A nanobody against a Roadblock/LAMTOR2 domain-containing protein from Nitrosotalea

The surface this nanobody covers is one face of a helix, together with the loops and short pieces of strand beside it. It belongs to a Roadblock/LAMTOR2 domain-containing protein from Nitrosotalea, and the sequence shown may be a single domain of that protein. All structures and binding effects described here are computed, and none has been measured.

Target sequence: MNLEKICDEIMKSDGEITLVAVSYRADYSFKEREGIKSLQTKEEIEKSLADASLRWVTRRSHRTLGEPLYAMAKYEKAKRITAPLGRYGIILCAVLPNSDAEKIATKIIKLAKKYSDS

Starting nanobody: QVQLVESGGGSVQAGGSLRLSCAASGYTFENHAMAWFRQAPGKGDERVAVIVIAYEFVNYADSVKGRFTISQDNAKNTVYLQMNSLKPEDTALYYCASISADENGGFYYNWGQGTQVTVSS

Residues are numbered sequentially along each chain, with no antibody numbering scheme. At the start, the binder's CDR2 lies against target A50, S53, L54 and V57 and reaches out to R25 and Y88. CDR3 covers target D51 through H62, while CDR1 and the framework touch the edges. Each mutant is made from the current lead, initially the starting nanobody, and compared with it. Replacements always refer to binder residues.

The Y55W mutant is thought to leave the binder far less able to bind the target. The CDR2 tyrosine sits among target S53, V57, Y88, G89 and I90, and tryptophan keeps these neighbours while adding target W56. Elsewhere, binder R47 gains a salt bridge to target D51, but binder N59 loses its hydrogen bond to target E46, and binder V52 and A101 slip off target A50 and L54. The larger ring probably fits only by shifting the whole binder.

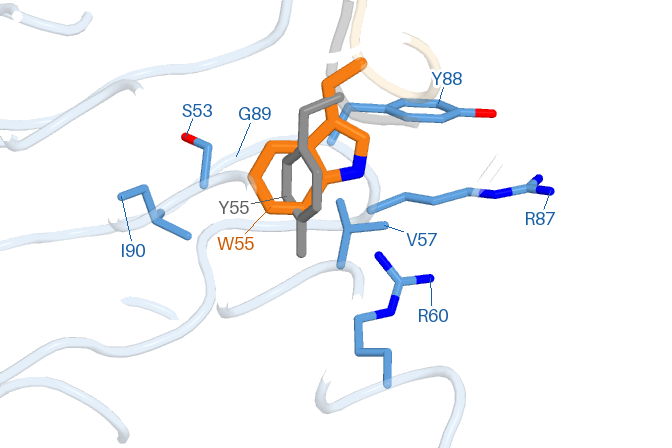
Y55W near target S53, V57, Y88 and I90, with the old side chain in gray, the new one in orange and target residues in blue. Throughout, dashed lines are the polar contacts of just the one model drawn; the text counts only contacts that most of the models share.

Consider G105K, which is predicted to make no real difference to binding. This CDR3 position hydrogen bonds to target R55 through its backbone, and lysine does the same. The added side chain finds no partner of its own, and the lead is unchanged.

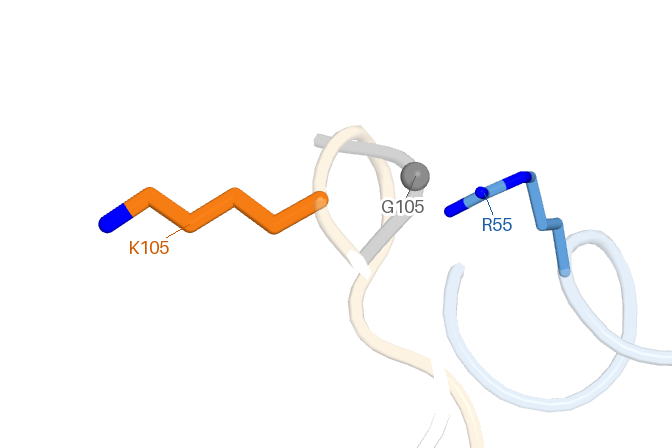
G105K beside target R55.

Set against the current lead, S100Y is judged better in predicted binding. The CDR3 serine only grazes target L54, and the tyrosine only grazes target T58, so direct contact does not explain the gain. Binder E56 now rests against target R25 and forms a backbone hydrogen bond with target A26, while binder E103 loses one to target R59. The effect may be an indirect one on how the loops settle. S100Y is carried forward.

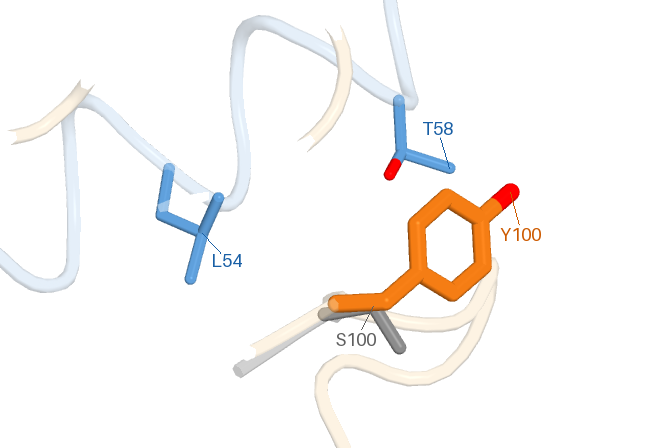
S100Y with target L54 and T58.

The E56K mutant is expected to bind much more weakly. The CDR2 glutamate forms a salt bridge with target R25. Lysine still lies against R25 and target Y88, but both the bridge and the backbone bond to target A26 are gone. Trading an attractive charge pair for neighbouring positive charges is the likely cost.

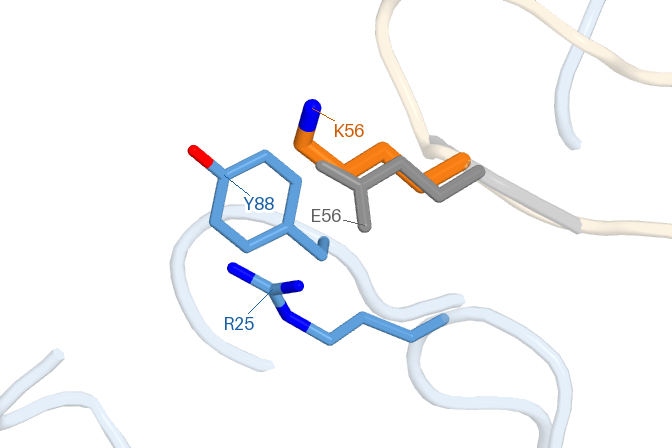
E56K next to target R25 and Y88.

Next is Y55F, which is predicted to help binding. Phenylalanine keeps all the tyrosine's neighbours and also reaches target W56 and R60. The tyrosine's hydroxyl shows no hydrogen bond to the target, so removing it plausibly lets the ring settle into this largely nonpolar site without the bulk of tryptophan. Y55F joins the lead.

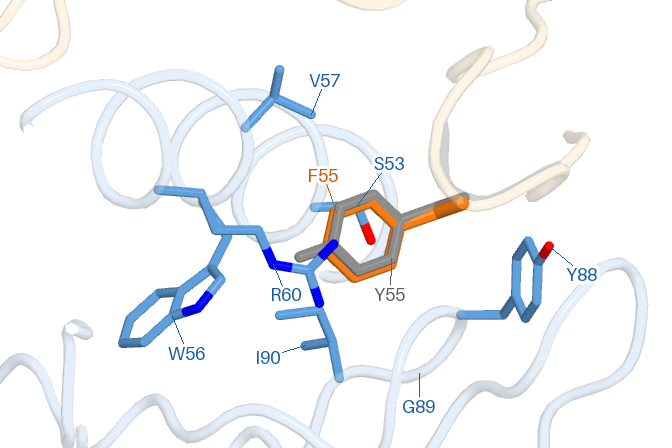
Y55F among target S53, W56, V57, R60, Y88, G89 and I90.

Compared with the current lead, N31D/V58I has better computed binding. In CDR1, the asparagine lies against target V57, whereas aspartate only brushes V57 and L54. In CDR2, isoleucine meets target A26 as valine does, with slightly more nonpolar bulk. Binder F57 loses contact with target Y28, and binder K65 comes near the like-charged target K42. These contacts offer no clear reason for the gain, and neither replacement can be credited alone. Both are kept.

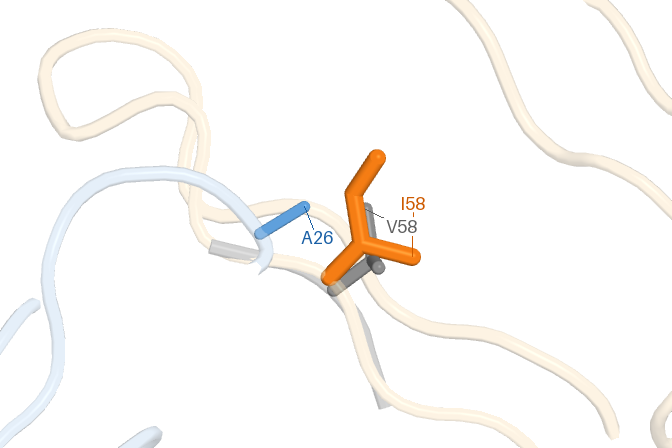
V58I beside target A26.

The N59G/D102E mutant is thought to bind about as well as the lead. Glycine gives up the CDR2 asparagine's hydrogen bond to target E46, and in CDR3 the glutamate loses the aspartate's faint touch on target T58. Binder F57 regains target Y28. The hydrogen bond appears dispensable, although compensating effects cannot be excluded. Neither replacement is kept.

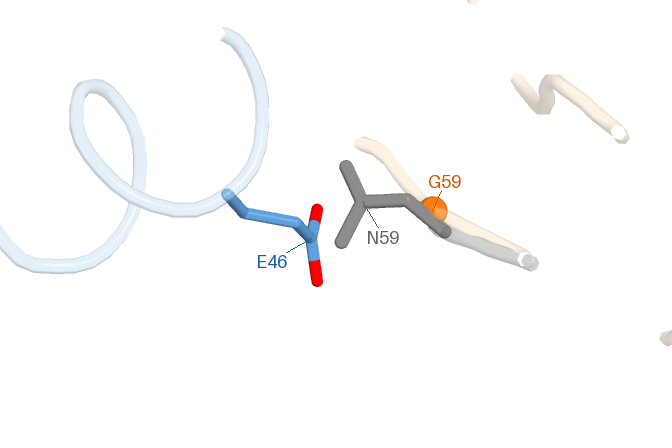
N59G near target E46.

Turning to E56G, the prediction is a large loss of binding. Glycine preserves the backbone bond to target A26, but has no side chain to pair with target R25 or lie against Y88. Since it brings no positive charge, repulsion alone seems unlikely to explain this position's sensitivity. The glutamate itself appears to contribute.

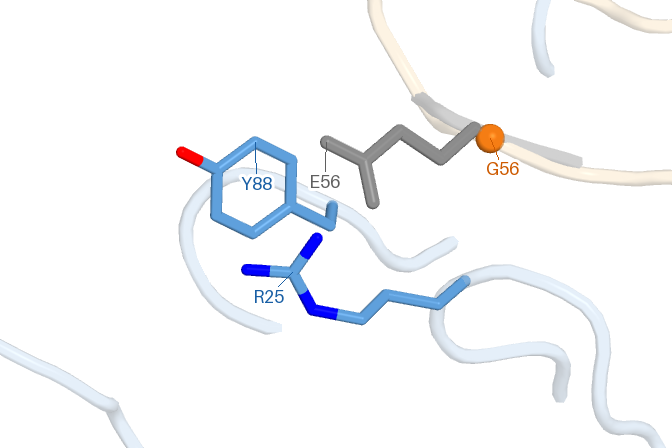
E56G with target R25 and Y88.

Measured against the lead by computation, A101V binds less well. Both residues sit against target L54 and R55 and make a backbone hydrogen bond to target T58. With valine, however, binder G105 loses its bond to target R55 and binder F107 comes off target L54. The branched side chain probably pushes this part of CDR3 away from the helix.

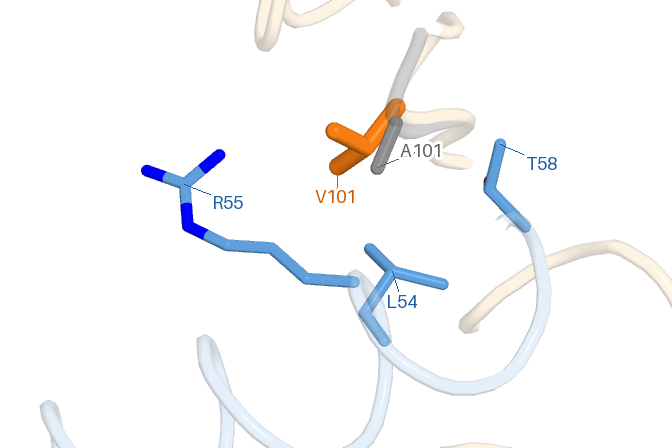
A101V against target L54, R55 and T58.

The A101N/D102Q mutant is expected to be a far poorer binder. Asparagine hydrogen bonds to target T58 and to the backbone of target L54, but the alanine's contact with target R55 and its backbone bond to T58 are lost. Glutamine makes no lasting target contact, and binder E103 leaves target H62. The new polar bonds do not appear to compensate, though this pair alone cannot show which replacement is responsible.

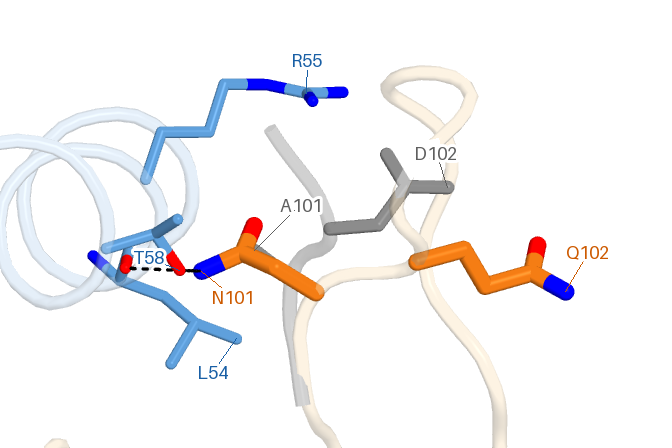
A101N/D102Q with target L54, R55 and T58.

Now take D31L, which is predicted to leave binding much as it is. Leucine lies against target V57, which the aspartate only skims. A nonpolar pairing looks suitable, yet it brings no clear benefit, perhaps because this CDR1 position is at the rim of the interface. The lead keeps D31.

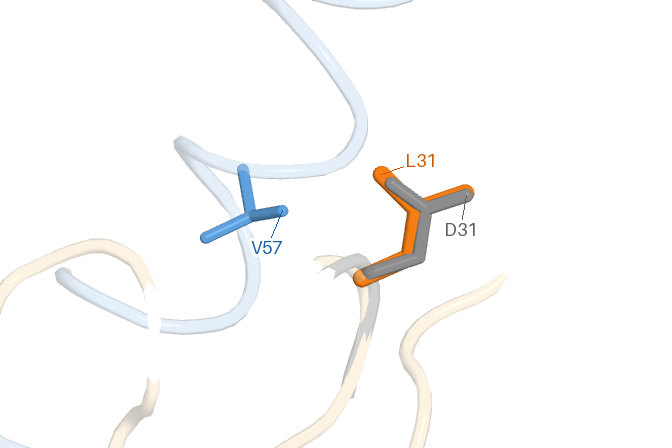
D31L beside target V57.

Relative to the lead, F57Y/F107H is judged worse in modelled binding. The CDR2 tyrosine keeps the phenylalanine's contacts with target S23, L49 and A50 and adds a hydrogen bond to the backbone of target E46. In CDR3, F107 covers target D51, L54 and R55, but histidine hardly reaches even D51, and binder G105 loses its bond to R55. Losing that nonpolar cover is a plausible cause, but neither replacement is tested alone.

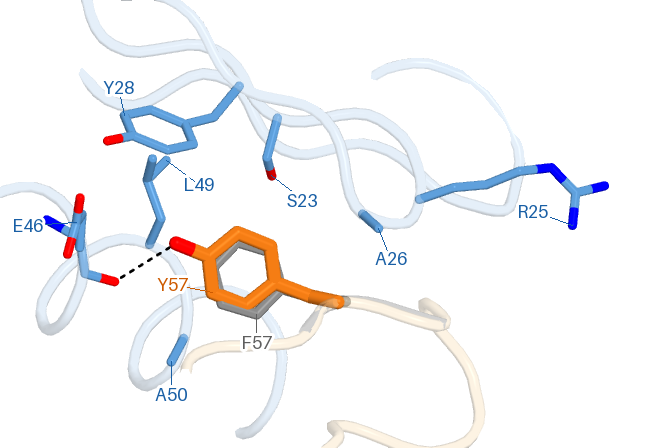
F57Y among target S23, E46, L49 and A50.

The D102Q mutant is thought to be about as able to bind as the lead, and is not kept. The aspartate's slight contact with target T58 disappears, and glutamine makes no steady one in its place. Because this replacement is tolerated alone, A101N is the likely source of the large predicted loss in A101N/D102Q.

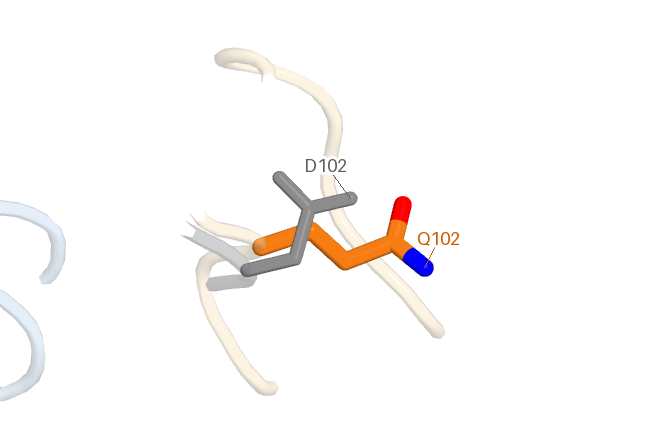
D102Q, with no target residue close enough to be drawn.

Consider E56V, which is predicted to hurt binding badly. Valine retains the backbone bond to target A26 and the contact with target Y88, but does not engage R25. Lysine, glycine and valine differ widely in size and charge, and all lose the salt bridge, which makes that the best common explanation.

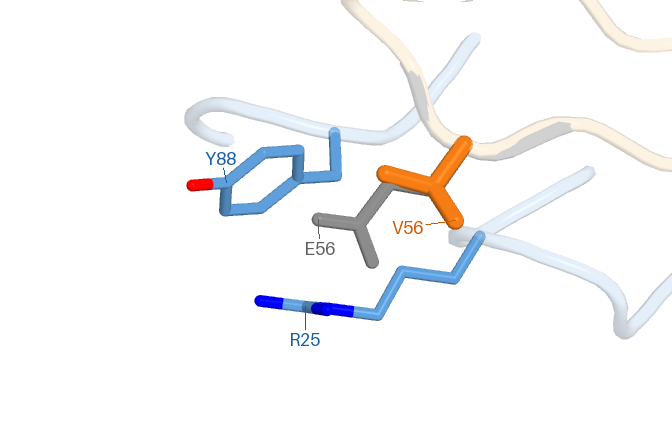
E56V near target R25 and Y88.

Against the current lead, E56L/A101L is judged far worse in predicted binding. The complex cannot be modelled reliably, so the new contacts are unknown. The mutant removes the acid that pairs with target R25 and enlarges the alanine that lies against target L54 and R55. Earlier mutants suggest that either could hurt.

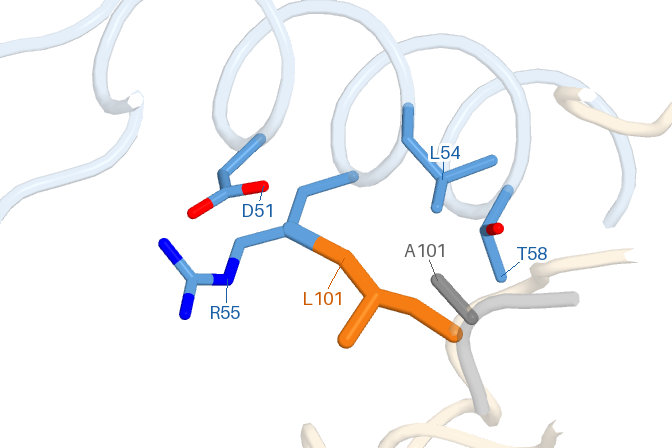
A101L with target D51, L54, R55 and T58.

The I99L mutant is expected to leave the binder much less able to bind. The CDR3 isoleucine rests on target L54, while leucine scarcely reaches it. The two residues are equal in size and similarly nonpolar, so shape is probably what matters, although this small contact change may not explain the whole loss.

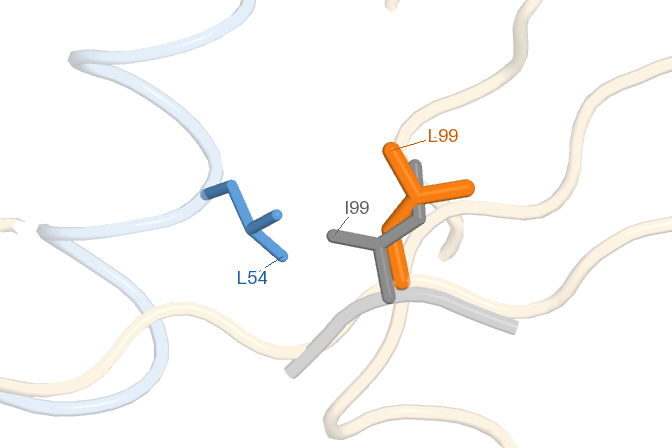
I99L beside target L54.

Next is E103F, which is not predicted to change binding appreciably. Glutamate and phenylalanine both lie against target H62, at the edge of the site. That such different side chains perform alike suggests little preference at this CDR3 position. The lead keeps E103.

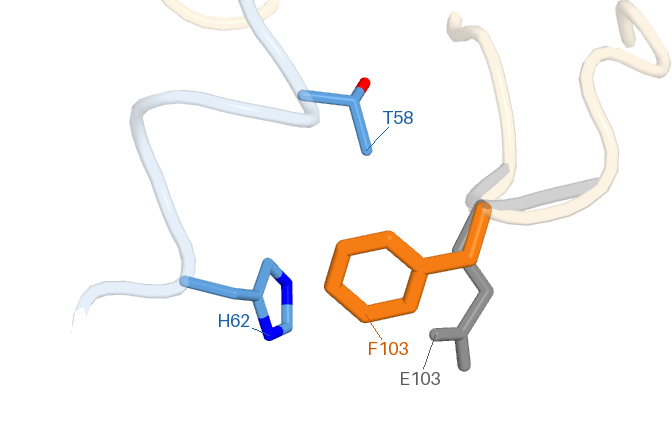
E103F with target T58 and H62.

Compared with the lead, A54L/F57D has far worse computed binding, and its placement on the target is too uncertain to give contacts. In the lead, the CDR2 alanine lightly touches target V57, R87 and Y88, and F57 covers target S23, L49 and A50. Leucine may crowd the first site, and aspartate would put a charge on a mostly nonpolar patch, but the two effects cannot be separated.

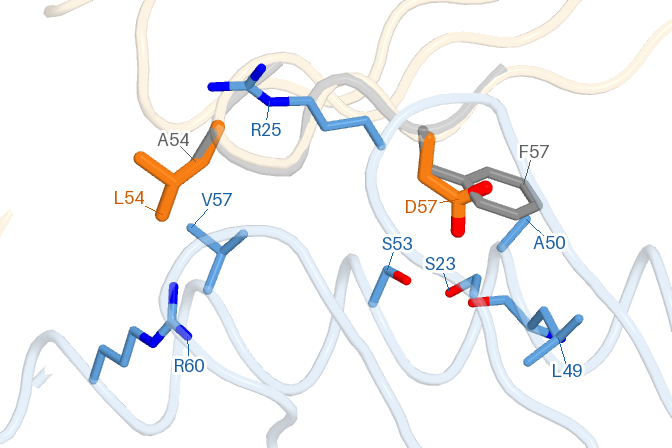
A54L/F57D laid onto the earlier design's pose, with target S23, R25, L49, A50, S53, V57 and R60.

The best design overall carries N31D/Y55F/V58I/S100Y. It is predicted to bind far better than the starting nanobody, and its interface is modelled with confidence.

Final nanobody: QVQLVESGGGSVQAGGSLRLSCAASGYTFEDHAMAWFRQAPGKGDERVAVIVIAFEFINYADSVKGRFTISQDNAKNTVYLQMNSLKPEDTALYYCASIYADENGGFYYNWGQGTQVTVSS

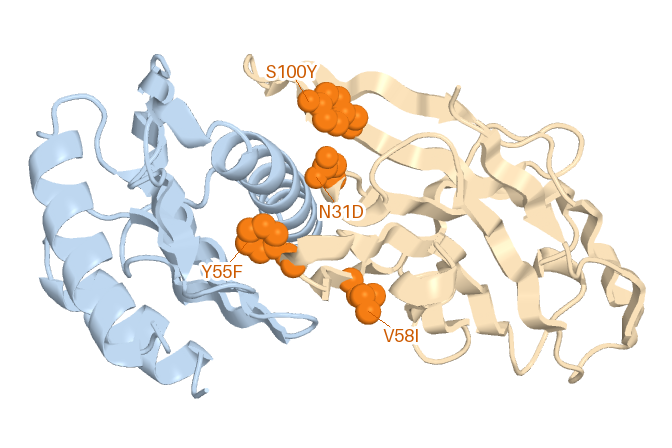
The final complex, with the target in pale blue, the binder in pale orange and the side chains that differ from the start as orange spheres.

For this target, the predictions favor close nonpolar cover of the helix, with a charge pair beside it. In CDR2, they favor glutamate at binder position 56, opposite target R25, and phenylalanine at 55, in the site lined by target W56, V57, Y88 and I90. In CDR3, they favor isoleucine at 99 and a small alanine at 101, both against target L54. Binder F57, over target L49 and A50, and F107, over target L54 and R55, are worth retaining, though the evidence comes only from paired replacements. Y100 and the D31/I58 pair also improve predicted binding, for less clear reasons.

The predictions argue against removing the acid at binder position 56, putting tryptophan at 55 or leucine at 99, and enlarging 101. Binder positions 31, 102, 103 and 105 tolerate the single replacements tried, without clear gain. Added contacts or hydrogen bonds do not in themselves improve predicted binding here, so a new side chain is best judged by whether the contacts around it survive.